# Substitutions in a minibinder against an Enterococcus antitoxin

The target is a ribbon-helix-helix domain protein from Enterococcus, the antitoxin component of a toxin-antitoxin system.

Target sequence, possibly a single domain: MNVKQLLVIAEQRKNITNQKLTYAENFLAAGYSAAELLADETFLELERRETQLIAERNAIFYEEVSHN

Starting minibinder, 93 residues: SNFDISGVKKASPKEAEKIIARKSKRFDKIPDPTPQEVLFLASMMVLVAPPEILREIRPEIDSLLDMVEELLKDETDEESIAMKEKAEALRKV

The site is mostly helical. It includes basic target residues (R13, K14, K20, R57), acidic ones (E25, E47, E50) and nonpolar ones (L21, L28, A34, L38, F43, I54).

All structures and binding effects here are computed predictions, not laboratory measurements. Each variant is compared with the parent sequence, meaning the best design so far. Residues belong to the binder unless assigned to the target.

## Variant 1: K9->L + F40->Y

Q: What happens with leucine in a loop and tyrosine in helix 2?

A: The predicted effect is strongly negative, and no reliable complex emerges. K9 only grazes target G31, whereas F40 nestles against target K20, L21 and F43. An added hydroxyl may suit that largely nonpolar spot poorly, though the leucine could also contribute.

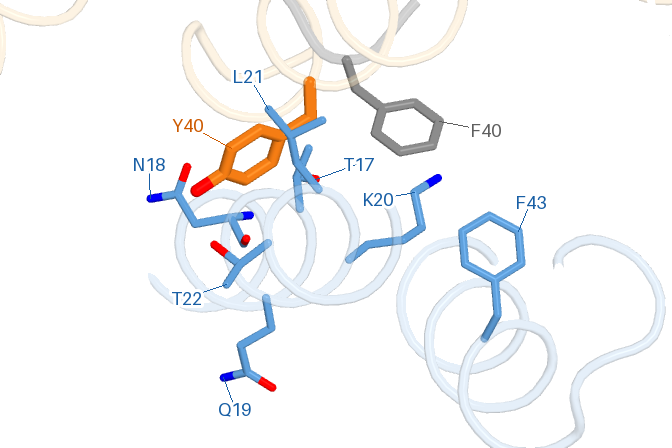
F40->Y overlaid on the parent's pose near target K20, L21 and F43, with the old side chain gray, the new one orange and target residues blue. Here and below, any dashes link polar atoms that lie close in one sampled model; the discussion ignores those that don't recur across predictions.

## Variant 2: V8->I + E17->K

Q: How does a larger loop residue fare alongside a charge reversal in helix 1?

A: Computed binding goes up, and this becomes the parent sequence. I8 touches target L28 as valine does, perhaps filling the space more fully. Position 17 has no lasting target contact either way, so the contacts cannot assign the gain.

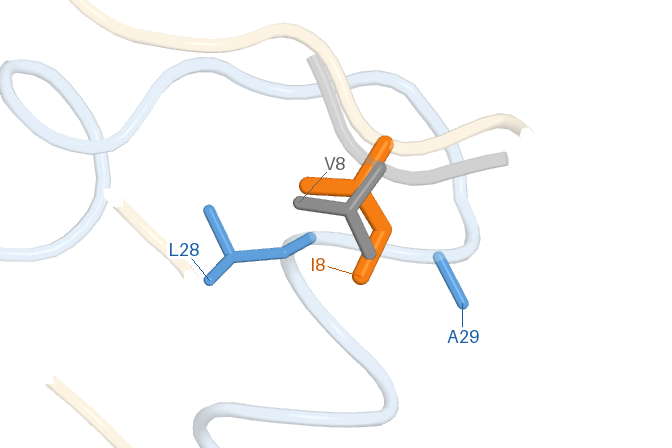
V8->I beside target L28 and A29.

## Variant 3: D32->Q + F40->Y

Q: What follows when a loop acid turns neutral and position 40 takes tyrosine?

A: The pair is predicted to be harmful. Uncharged Q32 gives up the salt bridge to target R57. Y40 keeps target K20 and L21 but trades F43 for T17. K9's hydrogen bond to the target G31 backbone and M44's packing against target L37 also disappear.

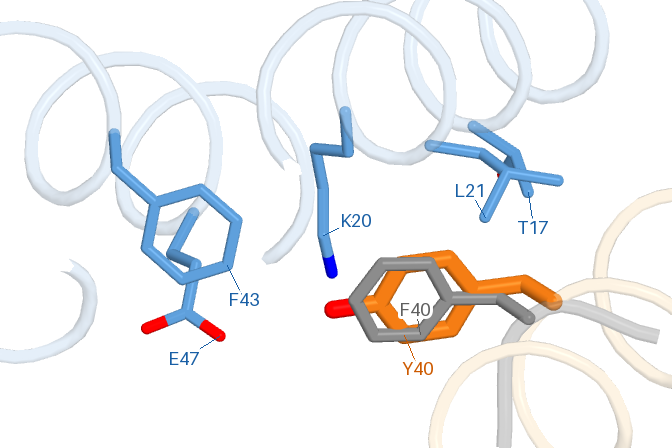
F40->Y among target T17, K20, L21 and F43.

## Variant 4: I30->Y + S43->M

Q: How does the interface respond to two larger side chains?

A: They are predicted to be severely damaging, leaving the binder without a dependable placement. In the parent, loop residue I30 meets target I54, and S43 in helix 2 lies against target L21. Either position may lack room for more bulk.

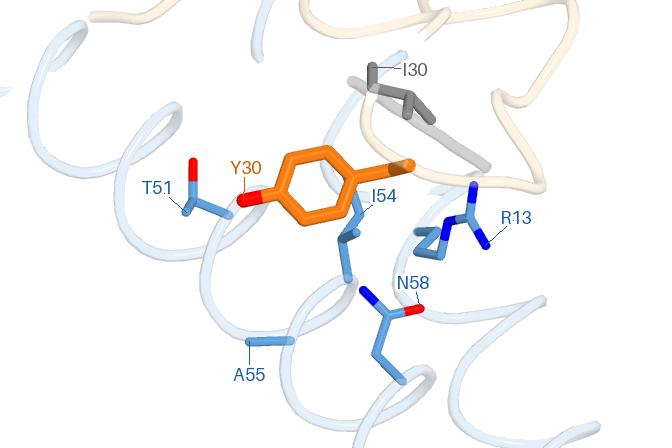
I30->Y overlaid on the parent's pose near target T51, I54 and N58.

## Variant 5: I5->T + T34->V

Q: What if one loop position becomes more polar and another less so?

A: The predicted effect is positive, and both substitutions enter the parent sequence. Position 5 makes no persistent target contact. Valine, threonine's nonpolar look-alike, shifts position 34 from target R13 to K14, whose long hydrocarbon stem may suit it. K23 gains target F43 and F40 gains target T17, although I30 leaves target I54 and E79 loses its salt bridge to target K14.

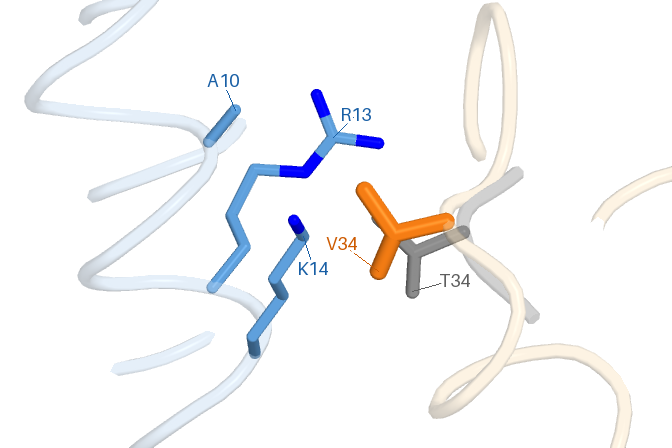
T34->V near target A10, R13 and K14.

## Variant 6: F40->Y + L47->I

Q: What do two conservative substitutions in helix 2 do?

A: Computed binding goes down sharply. I47 retains leucine's contact with target L28. Y40 gains a hydrogen bond to target K20 but again loses target F43, and K9 releases the target G31 backbone. Every tyrosine variant so far falls short, suggesting a preference for phenylalanine, though none tests it alone.

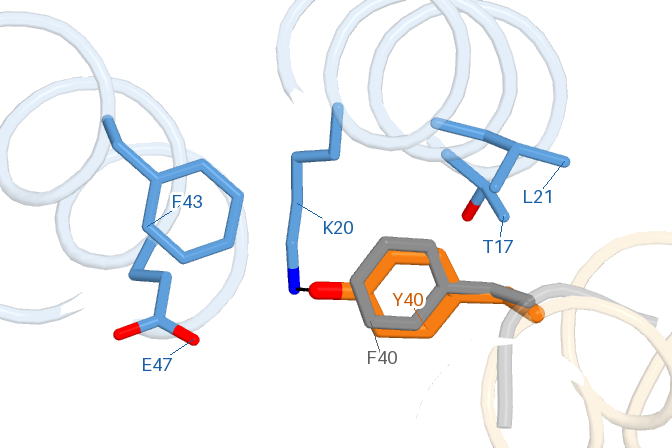
F40->Y with target K20, L21 and F43.

## Variant 7: Q36->E + F40->P + V48->E + K86->F

Q: What comes of altering four contacts across helices 2 and 4?

A: The set is predicted to be highly deleterious, with no credible docking. Proline removes F40's ring and tends to break helices. E48 puts charge where valine meets target A34, and F86 cannot preserve the salt bridge to target E25. Q36's contacts with target K14 and T17 are also at stake, so no single cause stands out.

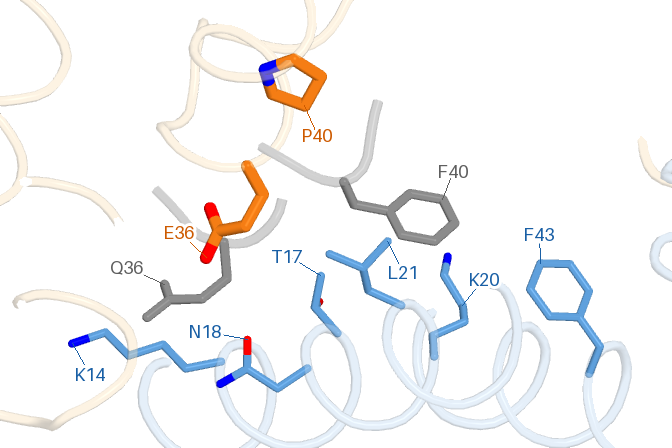
F40->P + Q36->E overlaid on the parent's pose near target K14, T17, L21 and F43.

## Variant 8: R22->Y + R26->F + D32->Y + L47->D

Q: How do three aromatic rings and a new acid perform?

A: The predicted effect is very negative, and the binding mode becomes uncertain. R22 only brushes target L38, but R26 in helix 1 forms salt bridges with target E47 and E50, and D32 with target R57. Neutral rings cannot replace those pairings. Aspartate is also a poor chemical match for target L28, which L47 covers.

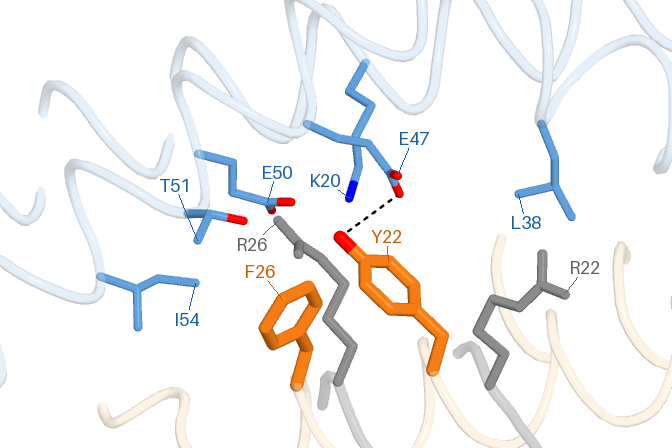
R26->F + R22->Y near target L38, E47, E50 and T51.

## Variant 9: R26->T + E37->N

Q: What results when two charged helix residues become neutral and polar?

A: Computed binding goes down steeply. Short T26 loses arginine's whole network, including both salt bridges and hydrogen bonds to target T51 and the E47 backbone. N37 hydrogen-bonds to target T17 and E50 but surrenders the salt bridge to target R13. These new bonds apparently cannot repay the lost charge pairs.

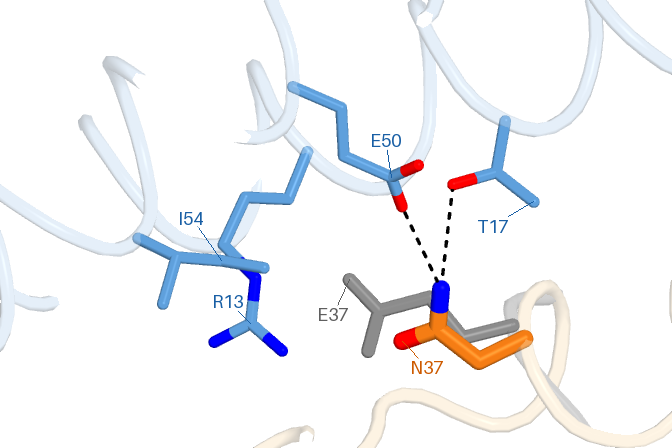
E37->N among target R13, T17 and E50.

## Variant 10: K9->R + Q36->H

Q: What is the effect of arginine in the loop and histidine in helix 2?

A: Together they are predicted to be very harmful. H36 keeps glutamine's contacts with target K14 and T17. R9 exchanges the hydrogen bond to target G31 for packing against target A34 and L38. The binder shifts, pulling I19 off those same residues and I8 off target L28, so arginine may be displacing better nonpolar partners.

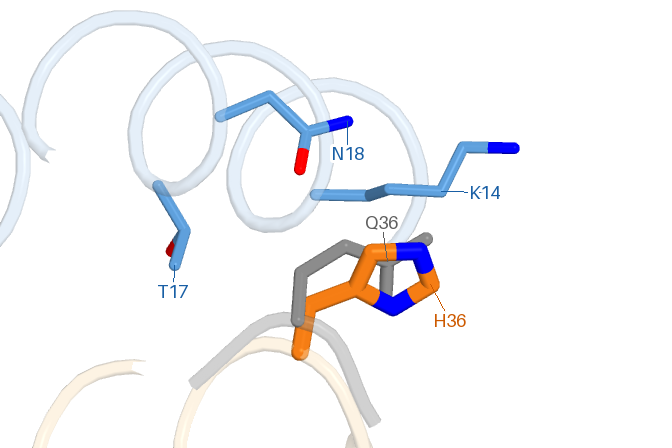
Q36->H beside target K14, T17 and N18.

## Variant 11: E15->A + K86->R

Q: What happens when helix 1 loses an acid and helix 4 swaps one base for another?

A: The predicted effect is heavily negative, with no trustworthy arrangement of the chains. E15 scarcely reaches target A35, and arginine could in principle keep K86's salt bridge to target E25. The contacts do not explain this result.

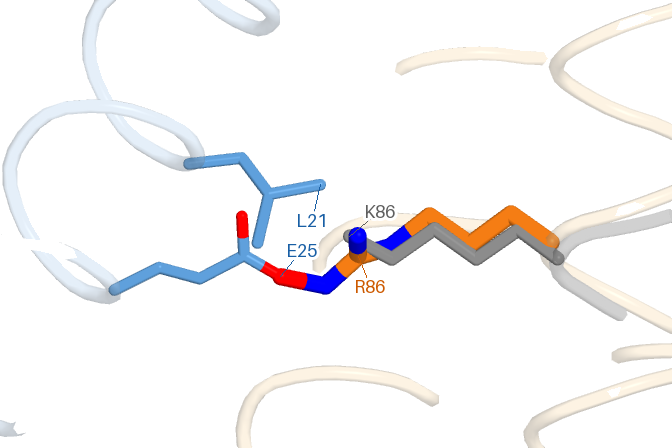
K86->R near target L21 and E25.

## Variant 12: Q36->W + L47->Y

Q: How do two large aromatics fare on helix 2?

A: They are predicted to be highly damaging. W36 adds target N18 and L21 to its neighbours, while Y47 keeps target L28 and hydrogen-bonds to target E25. However, V34 leaves target K14, and E79 loses its hydrogen bond to target N18. The rings may crowd out existing partners: a broader footprint need not be a better fit.

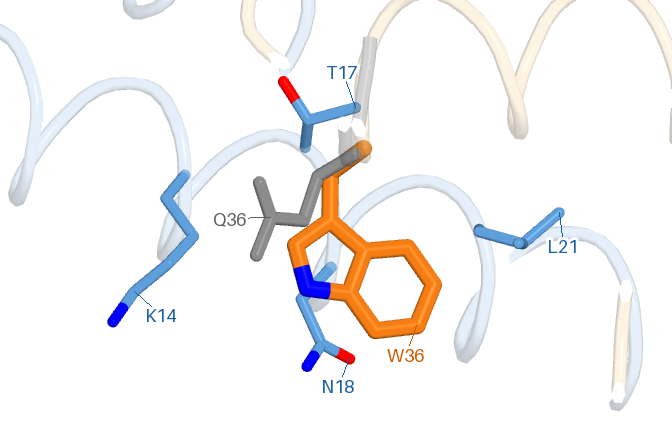
Q36->W against target K14, T17, N18 and L21.

## Variant 13: K23->R + K29->N + P31->Y + E37->D

Q: What follows from reshaping helix 1, the adjoining loop and helix 2 together?

A: Computed binding goes down substantially. R23 and D37 keep their salt bridges to target E47 and R13 respectively, but R23 approaches the like-charged target K20. N29 gives up only a faint contact. Y31 loses proline's packing against target I54, and backbone hydrogen bonds from positions 31 and 32 to target R13 vanish. Proline's rigidity may hold this loop in shape.

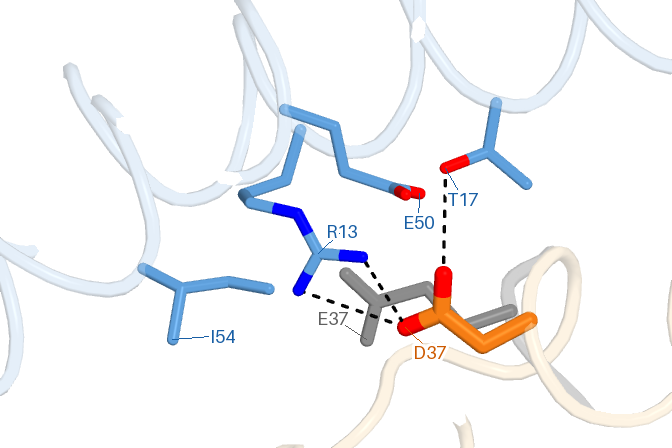
E37->D near target R13, T17 and E50.

## Variant 14: P33->V + E79->P

Q: What if a loop loses a proline and helix 4 gains one?

A: This is predicted to be strongly deleterious. P33 only skims target R13, and V33 has no stable contact. P79 loses glutamate's hydrogen bond to target N18. The binder moves, separating I8 from target L28 and I19 from target A34. A looser loop or a distorted helix could be responsible.

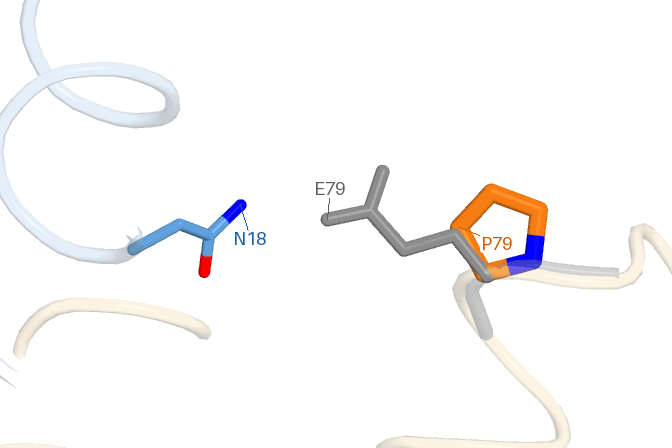
E79->P near target N18.

## Variant 15: E37->V + F40->W + S43->E + L47->R

Q: How does a remodelled face of helix 2 perform?

A: The predicted effect is severely negative, and no convincing complex forms. Valine cannot form E37's salt bridge to target R13, tryptophan needs more room than F40, and the other two substitutions bring charges to target L21 and L28. Any of these could spoil the fit.

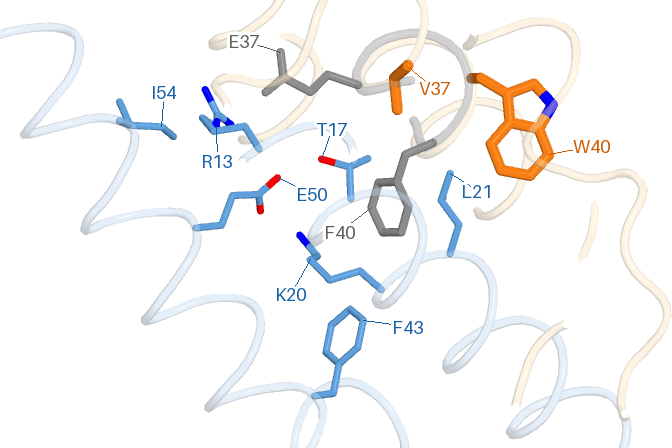
E37->V + F40->W near target R13, K20, L21 and F43.

## Variant 16: N2->L + A11->S + K23->D + A87->V

Q: What does a charge reversal in helix 1 do alongside three peripheral substitutions?

A: The combination is predicted to be beneficial and becomes the parent sequence. L2 and V87 make no sustained target contact, and S11 just reaches target A34. D23 loses lysine's packing against target F43 and its salt bridge to target E47, now facing that acid with like charge. However, R22 takes over the bridge and packs against target L38, while I30 regains target I54. This rearrangement may explain the gain, but no substitution can be credited individually.

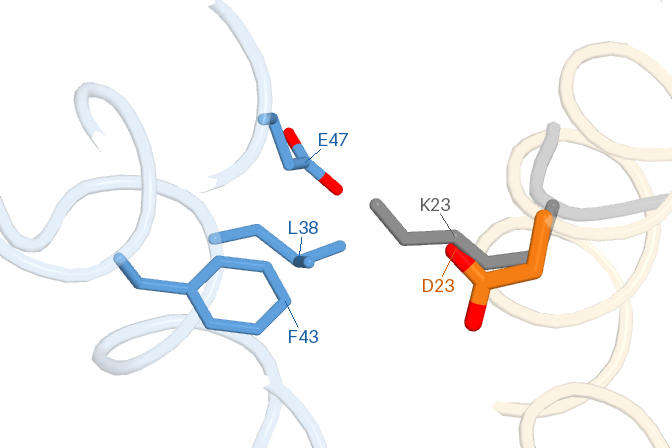
K23->D near target L38, F43 and E47.

## Variant 17: R26->H + L47->M

Q: What comes of histidine in helix 1 and methionine in helix 2?

A: Computed binding goes down markedly. M47 keeps target L28 and adds target E25, but H26, shorter and mostly uncharged, retains none of arginine's contacts. I30 also leaves target I54, and S43 leaves target L21. Losing the arginine network is the likeliest cause.

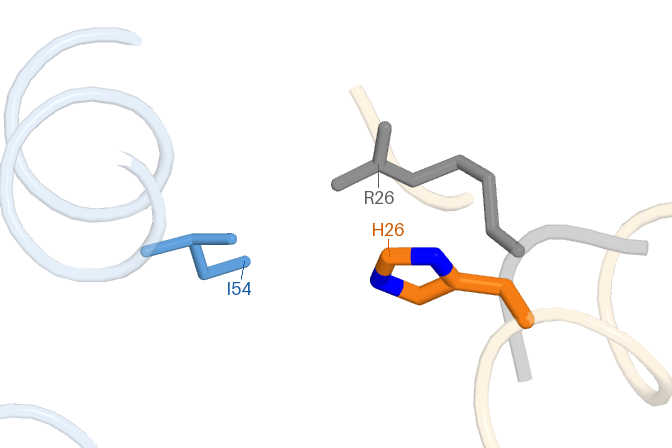
R26->H near target I54, with the parent binder overlaid on the new pose.

## The resulting design

Variant 16 is the best overall, with a confidently modelled interface and far better predicted binding than the start. It carries N2->L + I5->T + V8->I + A11->S + E17->K + K23->D + T34->V + A87->V.

Final sequence: SLFDTSGIKKSSPKEAKKIIARDSKRFDKIPDPVPQEVLFLASMMVLVAPPEILREIRPEIDSLLDMVEELLKDETDEESIAMKEKVEALRKV

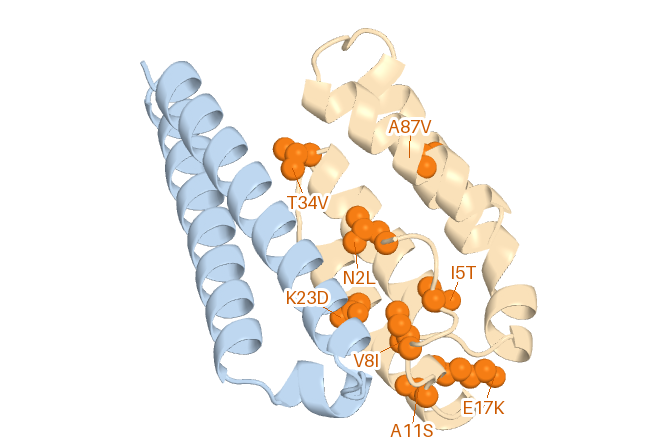
The final complex, with the target pale blue, the binder pale orange and side chains that differ from the start as orange spheres.

## What this target wants

The predictions favor a nonpolar centre: F40 against target K20, L21 and F43, small S43 beside target L21, L47 and I8 against target L28, and I19 against target A34 and L38. In the loop, I30 and P31 cover target I54, and V34 meets target K14.

Around this, they favor complementary charges: R26 for target E47 and E50, R22 for target E47, D32 for target R57, E37 for target R13 and K86 for target E25. Polar Q36 lies along target K14 and T17, and E79 hydrogen-bonds to target N18.

Because substitutions always come in groups, these preferences are inferences. The predictions argue against replacing R26 or F40, putting charges on the nonpolar patches, adding bulky rings at positions 30, 31, 36 or 47, and placing proline within helices.